Biochemist: The target is a DUF3291 domain-containing protein: MSHRYHLAQVNIARARAPMDHPLMRGFVEQLAPINALAEASPGFVWRLQTEEGDATSIQAFDDPQIIVNLSLWDSLEALRDYVYAGPHLELLKQRKEWMEKVDGPSLALWWLPAGQLPTLEDARRALQSLAERGSTAEAFSFARPFAAPSTQSLPA

The starting minibinder is: SEDDDALIEFALQYPDALLSALREFRAANAGGDPAYLATVDRAIAAVERNDVRGARRNLRRLLGDKDNPELRESLLAYMMDQLAFYFGIAQ

The two are predicted to dock like this:
């Protein structure tokens, strides 16, 4: 069955150093494996990337050390299964060595009509919405999720 | 399950995030099954005192509990939220 909506997710962290600093070499080396794992996961739809194949050079926020990952999934279950899977967790066991936690939410989820792609502005708005209002239909967390719009017309 | 064990071992590497998840879950589910919540309280105490073996044991009981599937699913969601910083879903 085709999905009428895709789940968008944004996840942010502050890198401890610029991507070309030797401290970050381990993180940079894991980008291709983690992205390949996501792309091979059931229900993966899309991820934000540059011509180099990752999103680490994209400045989505005022602080240039904040890195963003942005992706689309067929369902909350698909994203959850990828995130929860042992191979994903094993690849990320060293992330604390490279990243600092941001103030406020590090992750936000929202529904996007199938066939549309999320923008960086959408991602910033989702994180802000979650920070200011908690989970709502506009943006939510895993613990307090909202269902996809079920019977309404897709936005243009 | 293997996925449960992997998540537990990952979470034990980040005790502050794990504590936040357990505490938020506990507050949100204060009216839930008393035995389940008692196990949550034991997990919190174990993490607070750096008792890794005790924390692992209690987390396995929580995630393996077949009698409380709704509480188990809620706990997983709180853990996912608090550990999201460390997931790095795709870059």
């Amino acid at each position: 069955m085709s999905h009428r909506y895709h789940l968008a997710q944004v996840n942010i962290a502050r890198a401890r150093a610029p991507m070309d600093h030797p401290l970050m070499r381990g993180f940079v080396e894991q980008l291709a494996p983690i992205n390949a794992l996501a792309e091979a996961s059931p229900g993966f739809v899309w991820r934000l990337q540059t011509e180099e194949g990752d999103a680490t050079s994209i400045q989505a926020f005022d602080d240039p050390q904040i890195i963003v990952n942005l992706s689309l999934w067929d369902s909350l279950e698909a994203l959850r299964d990828y995130v929860y899977a042992g191979p994903h967790l094993e690849l990320l066991k060293q992330r604390k060595e490279w990243m600092e936690k941001v103030d406020g939410p590090s992750l936000a989820l929202w529904w996007l009509p199938a066939g549309q792609l999320p923008t960086l502005e959408d991602a910033r708005r989702a994180l802000q919405s979650l920070a200011e209002r908690g989970s709502t239909a506009e943006a939510f967390s895993f613990a307090r999720p909202f269902a996809a719009p079920s019977t309404q017309s897709l936005p243009a | 399950s293997e996925d449960d064990d992997a998540l537990i071992e990952f979470a034990l590497q980040y005790p502050d995030a794990l504590l936040s998840a357990l505490r938020e879950f506990r507050a949100a589910n204060a009216g839930g099954d008393p035995a389940y919540l008692a196990t949550v309280d034991r997990a919190i105490a174990a993490v607070e005192r750096n008792d890794v073996r005790g924390a692992r044991r209690n987390l396995r009981r929580l995630l393996g509990d077949k009698d409380n599937p709704e509480l188990r699913e809620s706990l997983l969601a709180y853990m996912m939220d608090q550990l999201a910083f460390y997931f790095g879903i795709a870059q």

Structural biologist: All structures and binding outcomes here are computed predictions, not measurements.

Biochemist: Suppose the binder carries alanine 90 to glycine. Does it become a poorer binder?

Structural biologist: No, it is predicted to be about as good, so the start remains our baseline. In the binder's tail, Ala90 only grazes target residues including Asn35 and Arg47. Gly90 makes a backbone hydrogen bond to target Tyr82, but binder Ile89 loses its own, suggesting an even trade.

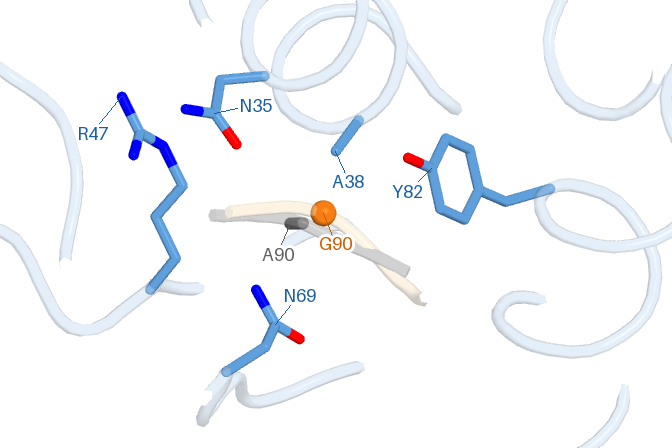
Alanine 90 to glycine, with the old residue gray, the new orange, and target Asn35, Ala38, Arg47, Asn69 and Tyr82 blue. Throughout, dashed lines are the polar contacts of just the one model drawn; a bond that most other predictions lack is treated as absent in the text.

Biochemist: True or false: leucine 76 to isoleucine costs some binding.

Structural biologist: False; predicted binding is retained, and the baseline stays. Both isomers rest against target Tyr84 from helix 5, so the branching seems unimportant.

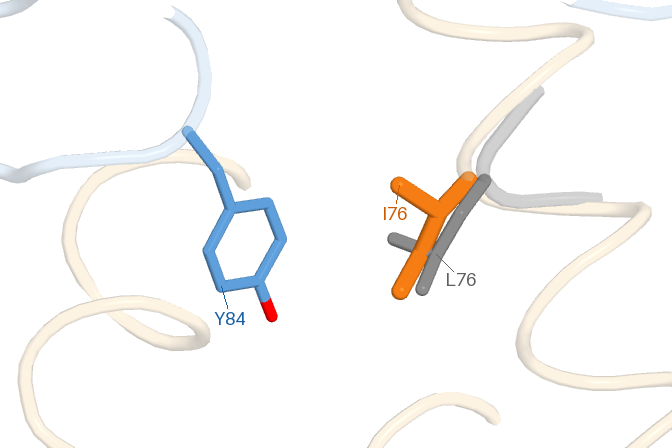
Leucine 76 to isoleucine, with target Tyr84.

Biochemist: Does arginine 72 to proline leave binding increased, decreased or unchanged?

Structural biologist: Essentially unchanged in the model, so it isn't kept. Neither residue holds a steady target contact from this spot in helix 5.

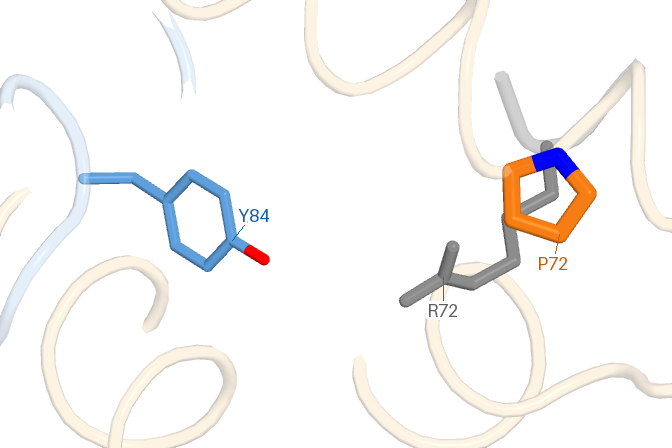
Arginine 72 to proline, with target Tyr84.

Biochemist: Would aspartate 81 to leucine be worth keeping?

Structural biologist: No, predicted binding declines sharply. From helix 5, Asp81 hydrogen-bonds to target Ser141 and the backbone of Phe142 and Ala143. A leucine side chain cannot make those bonds, which is the likely cause, though this variant's placement is too uncertain to describe new contacts.

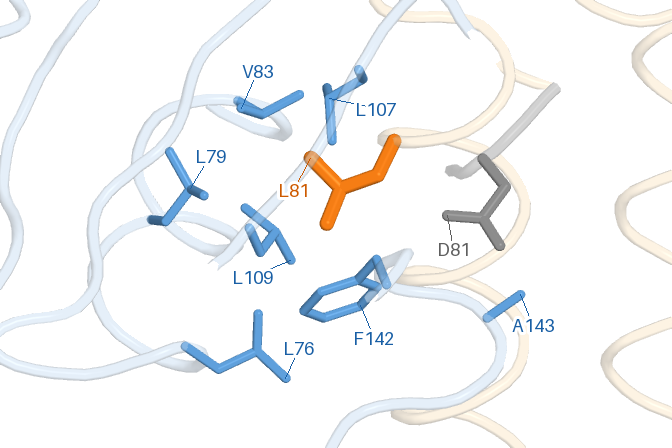
Aspartate 81 to leucine, with target residues including Leu107, Phe142 and Ala143.

Biochemist: Is the serine 1 to phenylalanine variant worse than the baseline?

Structural biologist: No, it is computed to be equivalent, and serine stays. Neither residue settles against the target from the binder's N-terminus.

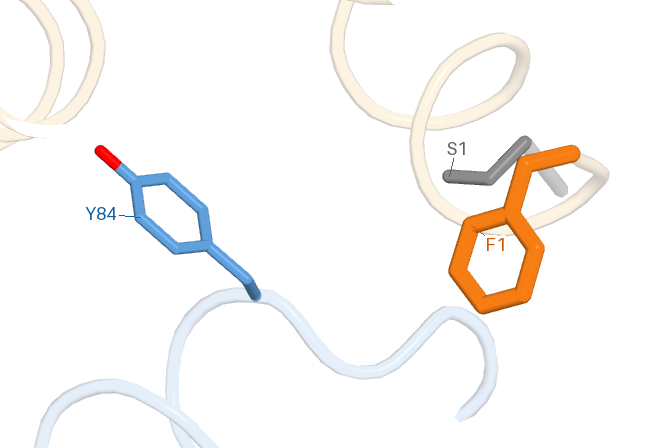
Serine 1 to phenylalanine, with target Tyr84.

Biochemist: Does pairing alanine 84 to leucine with phenylalanine 85 to arginine enhance binding?

Structural biologist: No, predicted binding is about the same, and neither helix 5 swap is kept. Leu84 adds contacts with target Val83 and Phe142 but loses alanine's backbone bond to Asn11. Phe85 lies against target Ala13, Met99, Glu100 and Lys101, whereas Arg85 puts a positive charge near that lysine. Gains and losses may cancel, but the two swaps' effects can't be separated.

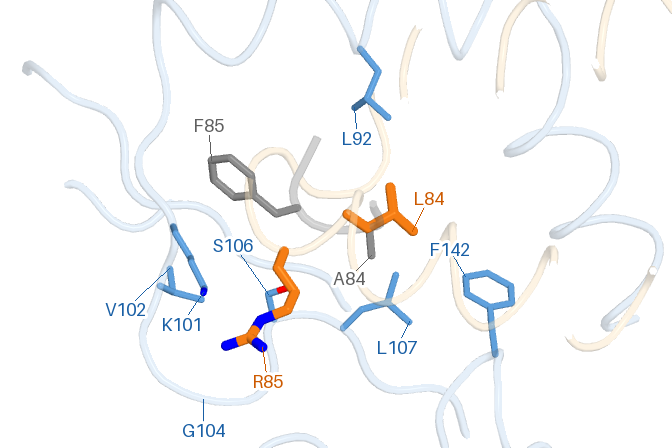
Alanine 84 to leucine and phenylalanine 85 to arginine, with target residues including Lys101, Leu107 and Phe142.

Biochemist: Suppose we have phenylalanine 85 to proline alone. Is that a poorer binder?

Structural biologist: No, a better one by prediction, and it becomes the baseline. Pro85 sits against target Lys101 and Ser106, giving up the ring's broader packing and a backbone bond to target Arg95. Meanwhile, binder Asp3 and Ala6 gain contacts with target Ala85 and Leu89, respectively. Proline usually disrupts helices, but near this helix's end its rigidity may help position the tail.

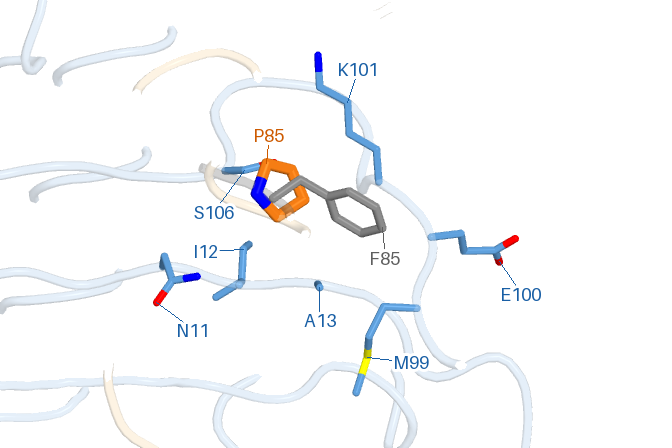
Phenylalanine 85 to proline, with target residues including Ala13, Met99, Lys101 and Ser106.

Biochemist: True or false: aspartate 81 to methionine costs this baseline some binding.

Structural biologist: True, the predicted loss is large, so aspartate stays. Met81 touches target Ala143 but makes none of the hydrogen bonds to the Ser141 to Ala143 loop. Since flexible methionine fails as branched leucine does, that loop probably needs a polar partner.

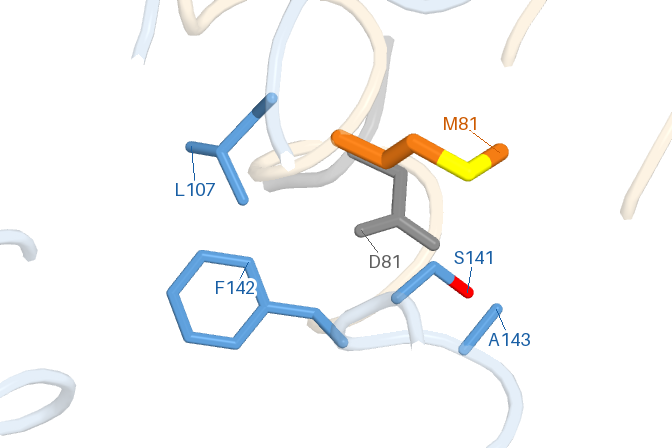
Aspartate 81 to methionine, with target Leu107, Ser141, Phe142 and Ala143.

Biochemist: Classify binding after leucine 7 to phenylalanine: increased, decreased or unchanged?

Structural biologist: Increased, the prediction says, and Phe7 joins the baseline. Both residues reach from helix 1 to target Tyr84 and Leu89, but the larger ring may cover that hydrophobic patch better. The binder's tail also gains hydrogen bonds, from Gly88 to target Tyr82 and from Gln91 to target Arg95.

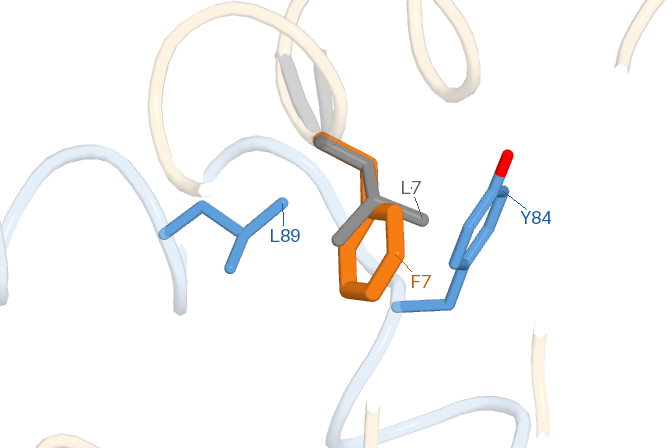
Leucine 7 to phenylalanine, with target Tyr84 and Leu89.

Biochemist: If methionine 80 to valine is adopted, is it worth keeping?

Structural biologist: No, modelled binding declines. Met80 stretches from helix 5 across target Arg80, Val83, Tyr84 and Phe142. Valine keeps only Val83 and Phe142, so it is probably too short, and it also favors helices less.

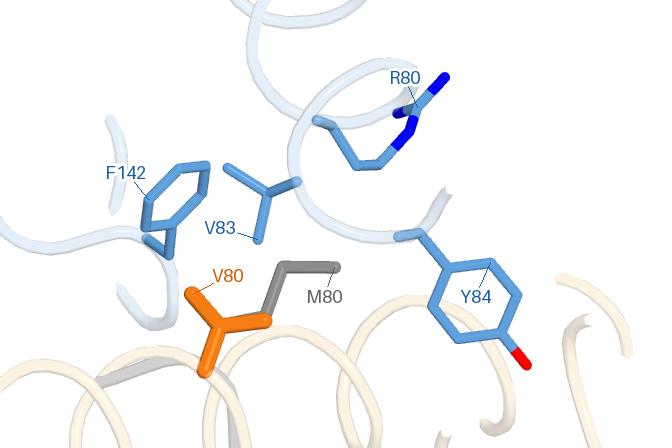
Methionine 80 to valine, with target Arg80, Val83, Tyr84 and Phe142.

Biochemist: Is the phenylalanine 87 to leucine variant worse than the baseline?

Structural biologist: No, it is predicted to be better and is carried forward. At the end of helix 5, Phe87 touches target Val83 and His88, with a backbone bond to Arg95. Leu87 keeps Val83 and bonds instead to target Asn11, while binder Gly88 gains a backbone bond to target His88. The smaller side chain may let the backbone settle more favorably.

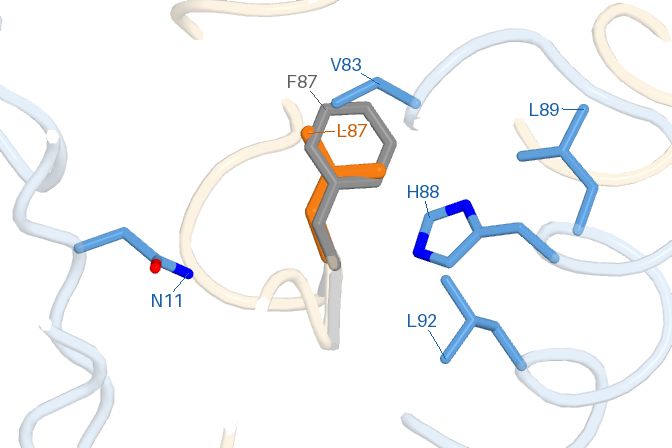
Phenylalanine 87 to leucine, with target Asn11, Val83, His88, Leu89 and Leu92.

Biochemist: Does tyrosine 86 to leucine enhance binding?

Structural biologist: No, it greatly reduces predicted binding, so tyrosine stays. In the baseline, Tyr86 leans from helix 5 onto target Arg95 and Met99; leucine offers only a backbone bond to Arg95. Neighboring backbone bonds to target Asn11 and Tyr82 also vanish, suggesting that the tyrosine braces this whole stretch.

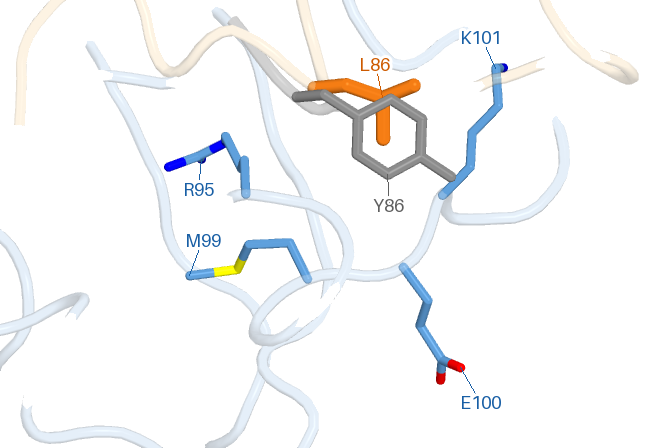
Tyrosine 86 to leucine, with target Arg95, Met99, Glu100 and Lys101.

Biochemist: Suppose glutamine 91 to threonine is present. Is the binder poorer?

Structural biologist: No, it is expected to bind about as well, and the baseline stands. At the tail's tip, threonine loses glutamine's contacts with target Phe27, Asn69 and Arg95. It still touches target Leu31 and keeps the backbone bonds to Asn35 and Ala55, which may matter more.

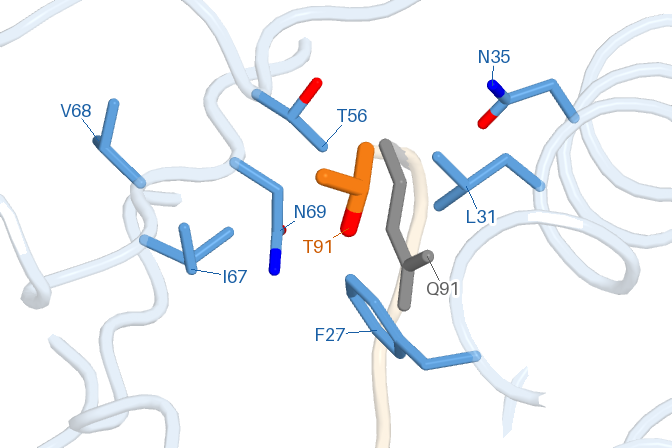
Glutamine 91 to threonine, with target residues including Phe27, Leu31, Asn35 and Asn69.

Biochemist: True or false: alanine 6 to leucine together with leucine 76 to isoleucine costs binding.

Structural biologist: False; predicted binding improves, and both enter the baseline. On helix 1, Ala6 touches only target Leu89, while Leu6 also reaches Gly86 and Glu90. Ile76 keeps leucine's contact with target Tyr84. That swap alone is neutral in the starting design, which hints at Leu6, but neither is isolated on this baseline, so the gain belongs to the pair.

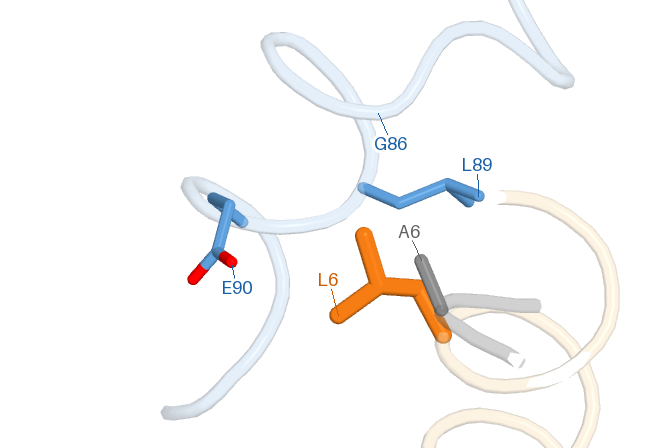
Alanine 6 to leucine, with target Gly86, Leu89 and Glu90.

Biochemist: How would you classify binding after methionine 79 to isoleucine?

Structural biologist: About unchanged in the prediction, so methionine stays. Although position 79 lies in helix 5, neither side chain consistently meets the target.

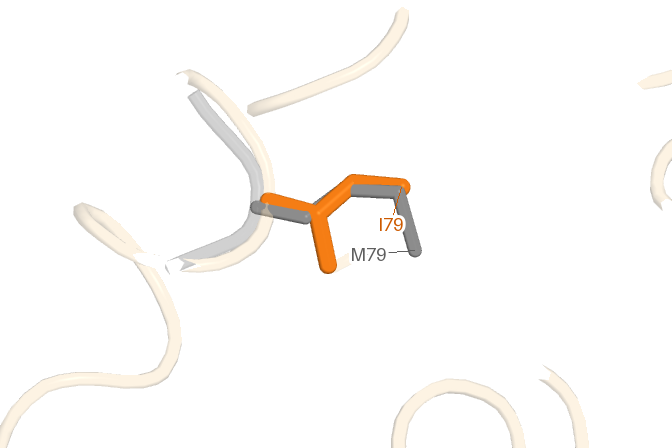
Methionine 79 to isoleucine, with no target residue near enough to draw.

Biochemist: Which design ranks best overall?

Structural biologist: The one carrying Leu6, Phe7, Ile76, Pro85 and Leu87. It is predicted to bind far better than the start, with a confidently modelled interface: SEDDDLFIEFALQYPDALLSALREFRAANAGGDPAYLATVDRAIAAVERNDVRGARRNLRRLLGDKDNPELRESLIAYMMDQLAPYLGIAQ

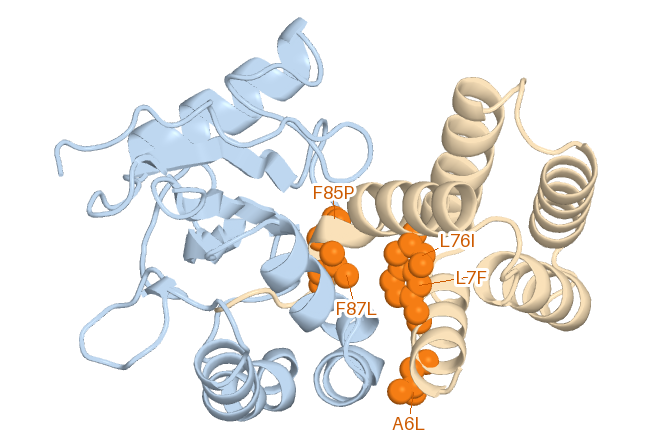
The final complex, with the target pale blue, the binder pale orange and side chains that differ from the start as orange spheres.

Biochemist: So what does this target want from a binder?

Structural biologist: The predictions favor a polar anchor amid hydrophobic packing. In helix 5, that means Asp81 hydrogen-bonding to the target's Ser141 to Ala143 loop, a long Met80 spanning target Val83, Tyr84 and Phe142, and an aromatic Tyr86 against target Met99. Near that helix's end, they prefer Pro85 and Leu87 to bulkier phenylalanines, followed by a tail that hydrogen-bonds through its backbone.

On helix 1, they favor substantial hydrophobic side chains around target Tyr84 and Leu89: Phe7, and possibly Leu6, which comes paired with Ile76 on helix 5. The single swaps at binder positions 1, 72, 76, 79, 90 and 91 make little predicted difference. The changes to avoid, by these predictions, are a hydrophobic residue at binder position 81, a short branched one at 80, and leucine in place of the ring at 86.